The binder covers a mostly helical surface on the nitrogen regulatory protein P-II from Novosphingobium, where small hydrophobic side chains lie among charged and polar ones. All structures and binding outcomes here come from computation, not from experiment.

Target: MGEGMTTTDAMIEIRAVIRPARLDPLRAALRQIPEFPGMSVIKIDGCSALWVEQSEPGGIKRDLLDYTPKAMVTIVAPESAVEVLIATIHRIAHTGRMGDGLIWTCRVENFIRITTPA

Starting nanobody, the first lead: EVQLVESGGGLVQPGGSLRLSCAASGYPISVLRSGWYRQAPGKGREFVAAITILGRTYYADSVKGRFTISRDNSKNTVYLQMNSLRAEDTAVYYCAARDLGYPPSEYWGQGTQVTVSS

Modelled complex:
């Protein structure tokens, strides 16, 4: 009789590409959110096609000069927590300048926690 | 300083339709939880509809099946399509937007009058 209630347990993968300097402020803000389940970080090099085209005539030739260090943050969380997590990431990463980054989500089909049972 | 401006209200006969718009400025609605509330004369403000950052929608029981909330991120605008209007839907309709990040913030429009009368 309770099968219809399980949709609130759907897991969402949140990914964000942000400036590396924003990682520490982001972690501090996320710690204030009780539903924050932790995050993973991958260091990457990013290149914005729009930035290159607008900044330089013939900007395609300047791809190597436009690679910049970025951080990719990954959070896997229940759908009920996603809005507060996305809103927090956006606020902390936002400066108003080009290159602030981007956020996207994917639905997780299977989720298994490796931790020892209580 | 998020600003919300509603439009599209008016006088309509029972069974008619109206589409309300809420144009936001100062912040992208793509990272806000947005919604509509209404207030009839002499009554408190009541929830009508909401749309989450991920596009999930919620409705008050009194409007389910008749009203549809939607969002166009490219126009920074939230809509409320109201069909099969009844006299009981007469109210001032308010757009609201909530930044659920840390710390949370809430923004309201000025309201637009909807009158359903035969």
């Amino acid at each position: 009789m309770g099968e219809g209630m399980t949709t609130t347990d759907a897991m969402i993968e949140i990914r964000a590409v942000i400036r590396p300097a924003r990682l520490d402020p982001l972690r501090a803000a996320l710690r204030q959110i009780p539903e924050f389940p932790g995050m993973s970080v991958i260091k990457i090099d990013g290149c914005s096609a729009l930035w290159v085209e607008q900044s330089e005539p013939g900007g395609i030739k300047r791809d190597l000069l436009d690679y910049t260090p970025k951080a990719m943050v990954t959070i896997v969380a229940p759908e009920s927590a996603v809005e507060v997590l996305i809103a927090t990431i956006h606020r902390i990463a936002h400066t108003g300048r080009m290159g602030d980054g981007l956020i996207w989500t994917c639905r997780v089909e299977n989720f298994i926690r490796i931790t020892t049972p209580a | 300083e998020v600003q919300l401006v509603e439009s599209g209200g008016g006088l309509v006969q029972p069974g008619g339709s109206l589409r309300l718009s809420c144009a936001a400025s100062g912040y992208p609605i793509s990272v806000l939880r947005s919604g509509w509330y209404r207030q009839a004369p002499g009554k408190g403000r009541e929830f009508v509809a909401a749309i989450t950052i991920l596009g999930r929608t919620y409705y008050a029981d009194s409007v389910k099946g008749r009203f549809t909330i939607s969002r166009d991120n490219s126009k920074n605008t939230v809509y409320l399509q109201m069909n099969s209007l009844r006299a009981e839907d007469t109210a001032v309709y308010y757009c609201a937007a909530r930044d659920l990040g840390y710390p949370p913030s809430e923004y309201w429009g000025q309201g637009t009058q909807v009158t359903v009368s035969s």

Residues are numbered sequentially along each chain, not by an antibody scheme.

## Design 1

What does G101W do in the binder's CDR3?

Prediction: Affinity decreases. Gly101 lies close to the target's Val84, Ala87, Thr88 and Arg91, and with tryptophan no reliable pose emerges. There is probably too little room for so large a ring.

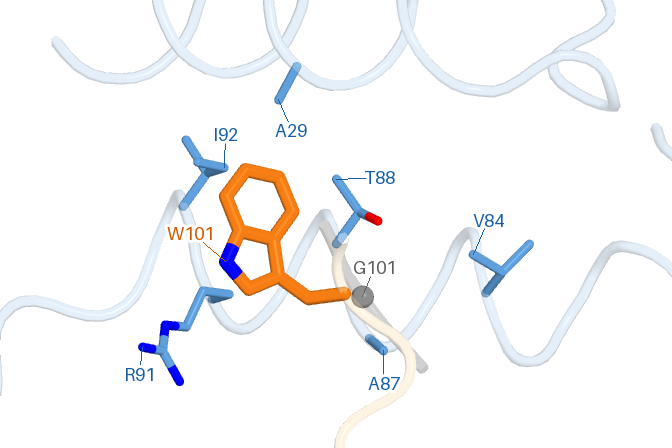
G101W near target Val84, Ala87, Thr88 and Arg91, with the old side chain gray, the new orange and target residues blue. Only one of the repeated predictions is pictured each time, with dashes for its possible hydrogen bonds; some don't hold up in repeat predictions, and the text doesn't count them.

## Design 2

How does I53R in CDR2 fare?

Prediction: Affinity decreases sharply. Ile53 rests against target Glu83 and Ile86, and its backbone hydrogen-bonds to Glu83. Arginine leaves the pose uncertain, suggesting that this spot prefers a compact hydrophobic group despite the nearby acid.

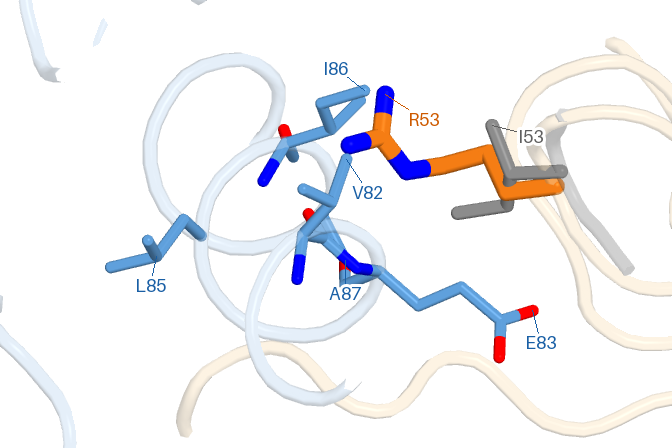
I53R, laid onto the earlier pose, near target Glu83 and Ile86.

## Design 3

What follows from combining L54D, R56H and L100E?

Prediction: The set is strongly deleterious, with no dependable pose. In the lead, Leu54 touches target Val82, Arg56 pairs with target Glu79, and Leu100 meets target Glu83. New acids may be repelled by this acidic stretch, though no single substitution can be blamed.

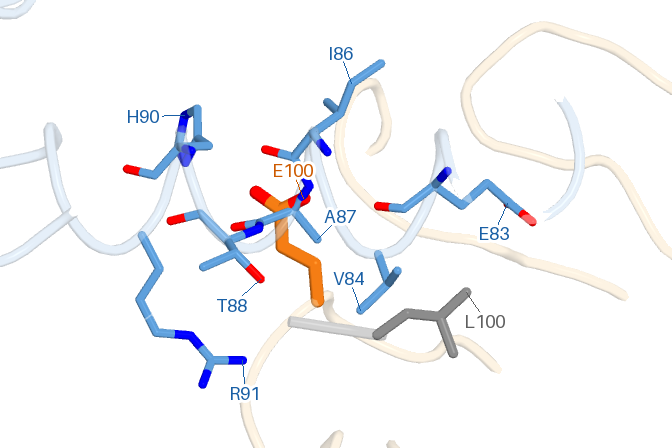
L100E, laid onto the earlier pose, near target Glu83 and Val84.

## Design 4

What happens with Y102M in CDR3?

Prediction: The substitution is neutral, so the lead stays. Methionine trades tyrosine's contact with target Gln32 for one with Ile33 and keeps the backbone hydrogen bond to target Arg91. The ring appears dispensable.

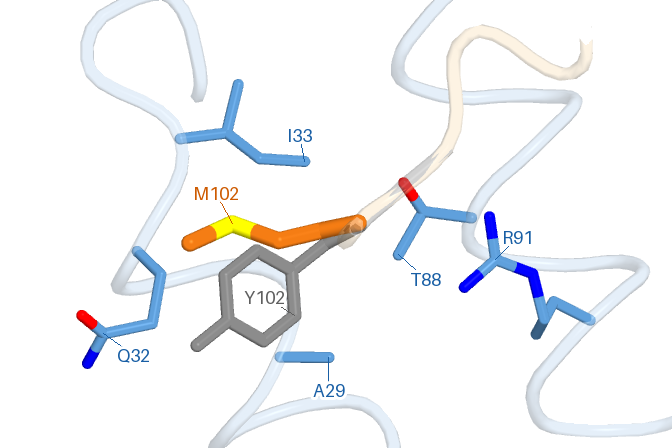
Y102M beside target Gln32, Ile33 and Arg91.

## Design 5

How does L100Y affect binding?

Prediction: Affinity decreases. Leu100 lies against target Glu83, whereas the tyrosine variant cannot be placed with confidence. A broad, rigid ring may fit this helix face less well than a branched aliphatic chain.

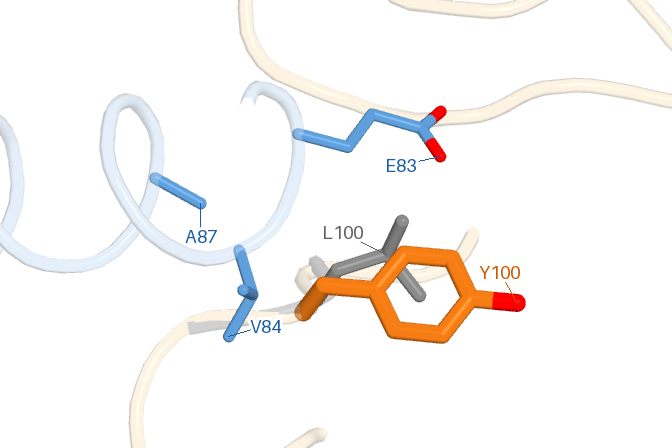
L100Y near target Glu83, Val84 and Ala87.

## Design 6

What do R33N, T52I and P104Y do together?

Prediction: Affinity decreases greatly, and the pose becomes unreliable. Binder Arg33 and Thr52 both contact target Glu83, Arg33 through a salt bridge, while Pro104 grazes target Arg91. Losing the charge pair is a plausible cause, but it is not tested alone.

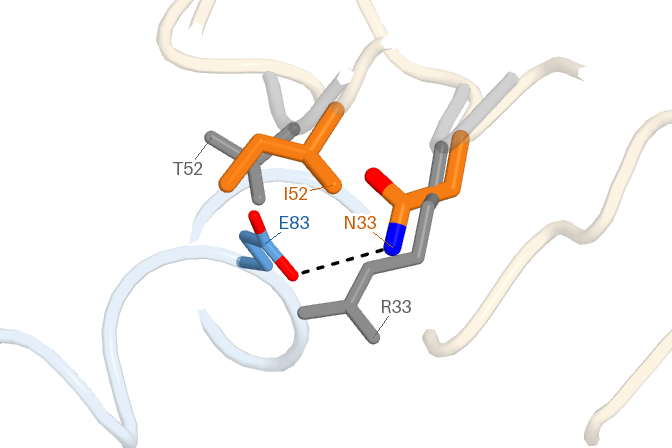
R33N and T52I around target Glu83.

## Design 7

What is the effect of L54K with L100P?

Prediction: The pair is highly deleterious. The leucines cover target Val82 and Glu83, respectively, and without them no clear binding mode is found. Lysine puts charge beside a hydrophobic residue and proline may distort CDR3; either could be responsible.

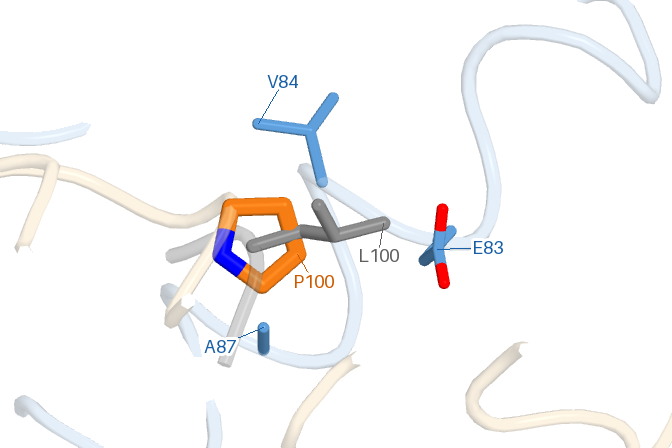
L100P near target Glu83, Val84 and Ala87.

## Design 8

How does CDR3 respond to D99E and Y102I?

Prediction: Affinity decreases steeply, leaving no trustworthy pose. Asp99 forms a salt bridge with target Arg91, while Tyr102 touches target Gln32 and bonds to Arg91 through its backbone. A longer acid or a β-branched residue might upset the loop's geometry.

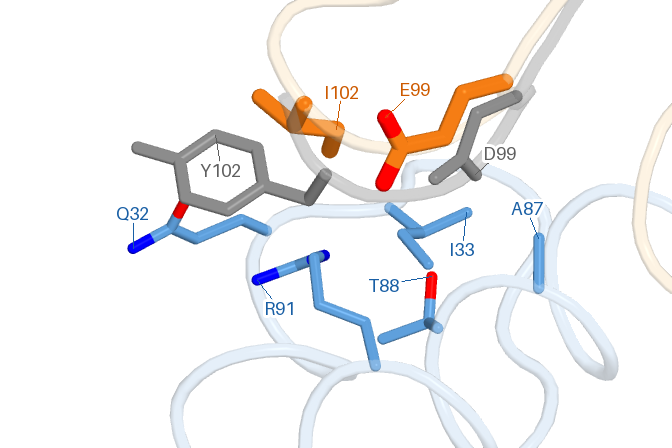
D99E and Y102I near target Gln32 and Arg91.

## Design 9

What does D99N do on its own?

Prediction: It is neutral and is not kept. Asparagine gives up the salt bridge and only brushes target Ala87 and Arg91. Binder Tyr102 loses its backbone bond to Arg91, while Pro103 settles against that arginine. The charge at position 99 seems unnecessary.

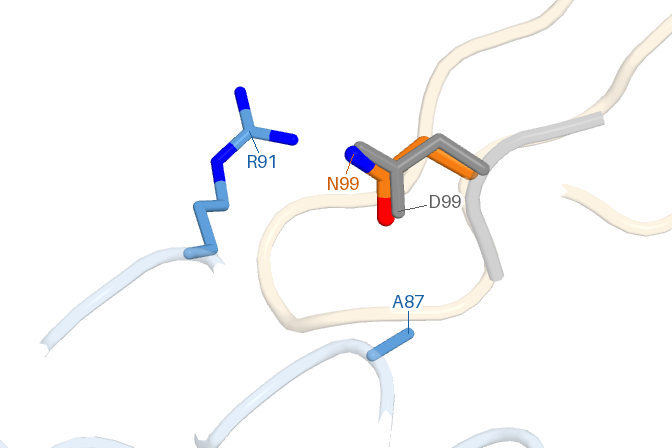
D99N beside target Ala87 and Arg91.

## Design 10

What comes of V31M in CDR1 with T52Y in CDR2?

Prediction: Affinity increases, and this design becomes the current lead. Val31 touches target His90, but the longer methionine also reaches Ile86, plausibly burying more hydrophobic surface. Tyr52, like threonine, lies against target Glu83. Binder Leu54 shifts from Val82 to Glu83 and Ile86, adding a backbone hydrogen bond to Glu83. This comparison cannot divide the credit.

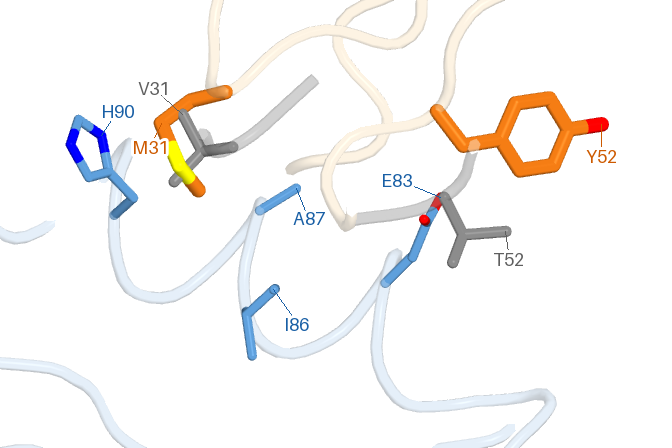
V31M and T52Y beside target Glu83, Ile86 and His90.

## Design 11

How do Y27V and D99E fare on the current lead?

Prediction: Together they are severely deleterious, and the pose is unresolved. Tyr27 in CDR1 contacts target His90, Arg91 and His94, hydrogen-bonding to His90 and the Arg91 backbone. Valine has neither its reach nor its hydroxyl. However, D99E, which lengthens the acid paired with Arg91, also appears in design 8 and may contribute.

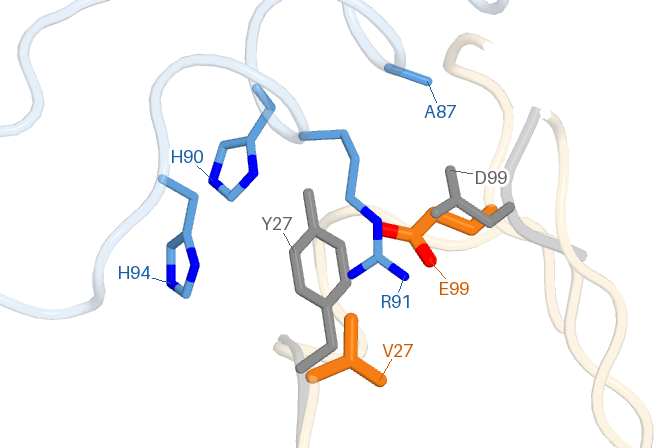
Y27V and D99E, laid onto the earlier pose, near target His90, Arg91 and His94.

## Design 12

What does Y102D change?

Prediction: Affinity is essentially unchanged, and the lead stands. Tyrosine lies against target Ala29 and Gln32; aspartate only skims Gln32. Binder Leu54 and Leu100 pick up target Val82 and Ala87, perhaps offsetting the loss of Leu54's backbone bond and Asp99's salt bridge.

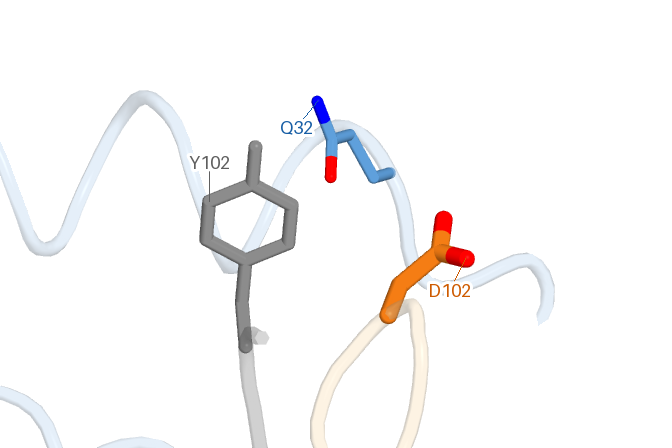
Y102D beside target Gln32, with the old binder laid onto the new pose.

## Design 13

What is the result of P28S in CDR1?

Prediction: Affinity decreases substantially. Proline nestles against target His90 and His94, whereas serine makes no lasting contact. Binder Tyr27 also loses His94 and its bond to the Arg91 backbone, and Asp99 stops packing against Arg91. Proline's rigid ring probably both fills space and positions its neighbor.

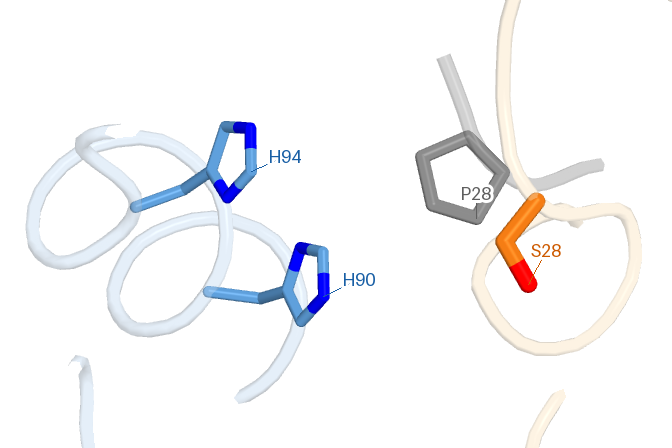
P28S beside target His90 and His94.

## Design 14

How does D99Q compare with the current lead?

Prediction: The substitution is beneficial and is carried forward. Glutamine stays against target Arg91 without the salt bridge. Binder Leu100 gains target Ala87, while Leu54 loses its packing and backbone bond with Glu83. A longer uncharged side chain may suit the arginine's flank, but the contacts do not clearly explain the gain.

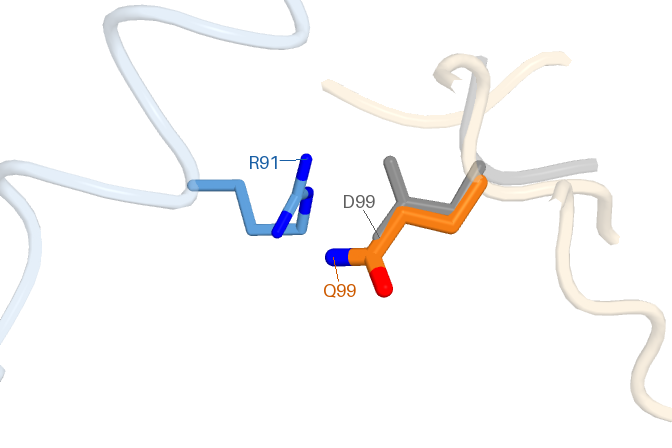
D99Q beside target Arg91.

## Design 15

What happens when I53L, T57L and L100I are combined?

Prediction: Affinity increases, and all three enter the lead. Leu53 preserves isoleucine's contacts with target Glu83 and Ala87, including the backbone bond to Glu83. Position 57 stays off the interface. Ile100 keeps target Glu83 and Val84 but releases Ala87, while binder Tyr102 gains target Ala29 and a backbone bond to Thr88. CDR3 may sit better, though no substitution is isolated.

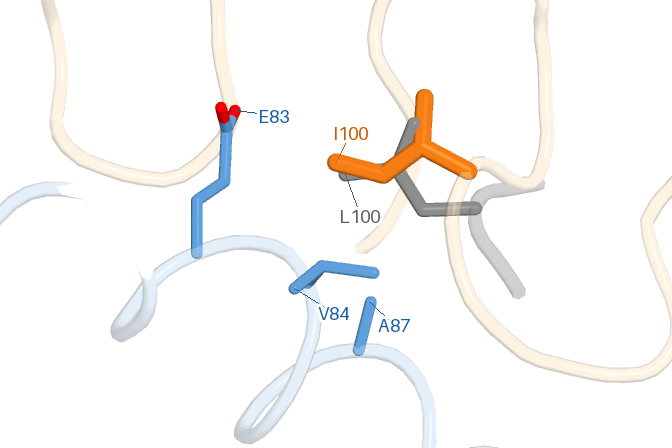
L100I beside target Glu83, Val84 and Ala87.

## Design 16

What does the reversion M31V do?

Prediction: It is deleterious, so Met31 stays. Valine retains target His90 but falls short of Ile86, although binder Leu53 picks up Ile86 and Leu54 regains Glu83. This single change supports the inference that methionine's reach contributes in design 10.

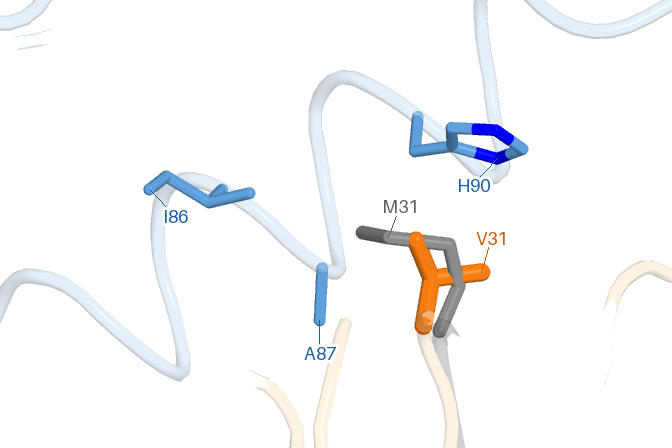
M31V near target Ile86 and His90.

## The final design

Design 15 is the best overall, with a confidently modelled interface and predicted affinity far above the start. It carries V31M, T52Y, I53L, T57L, D99Q and L100I.

Final sequence: EVQLVESGGGLVQPGGSLRLSCAASGYPISMLRSGWYRQAPGKGREFVAAIYLLGRLYYADSVKGRFTISRDNSKNTVYLQMNSLRAEDTAVYYCAARQIGYPPSEYWGQGTQVTVSS

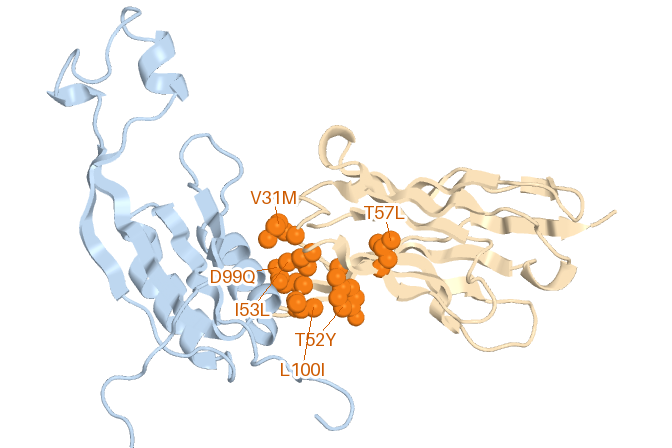
The final complex, with the target pale blue, the binder pale orange and side chains that differ from the start as orange spheres.

## What the target wants

The predictions favor a CDR1 fitted around target His90, with rigid Pro28 also meeting His94 and a long hydrophobic residue at 31 reaching Ile86. Tyr27 adds packing and hydrogen bonds there, while binder Arg33 and Tyr52 meet target Glu83, though none of these three is tested alone.

Branched aliphatic residues at binder positions 53 and 100 suit the helix around target Glu83, Val84 and Ala87. Against target Arg91, glutamine at 99 is preferred to aspartate. Position 102 is more forgiving, accepting tyrosine, methionine or aspartate.

The predictions argue against large rings at 100 and 101, arginine at 53 and serine at 28. Charged residues at 54, glutamate at 99 or 100 and proline at 100 are also suspect, but appear only in combination with other substitutions.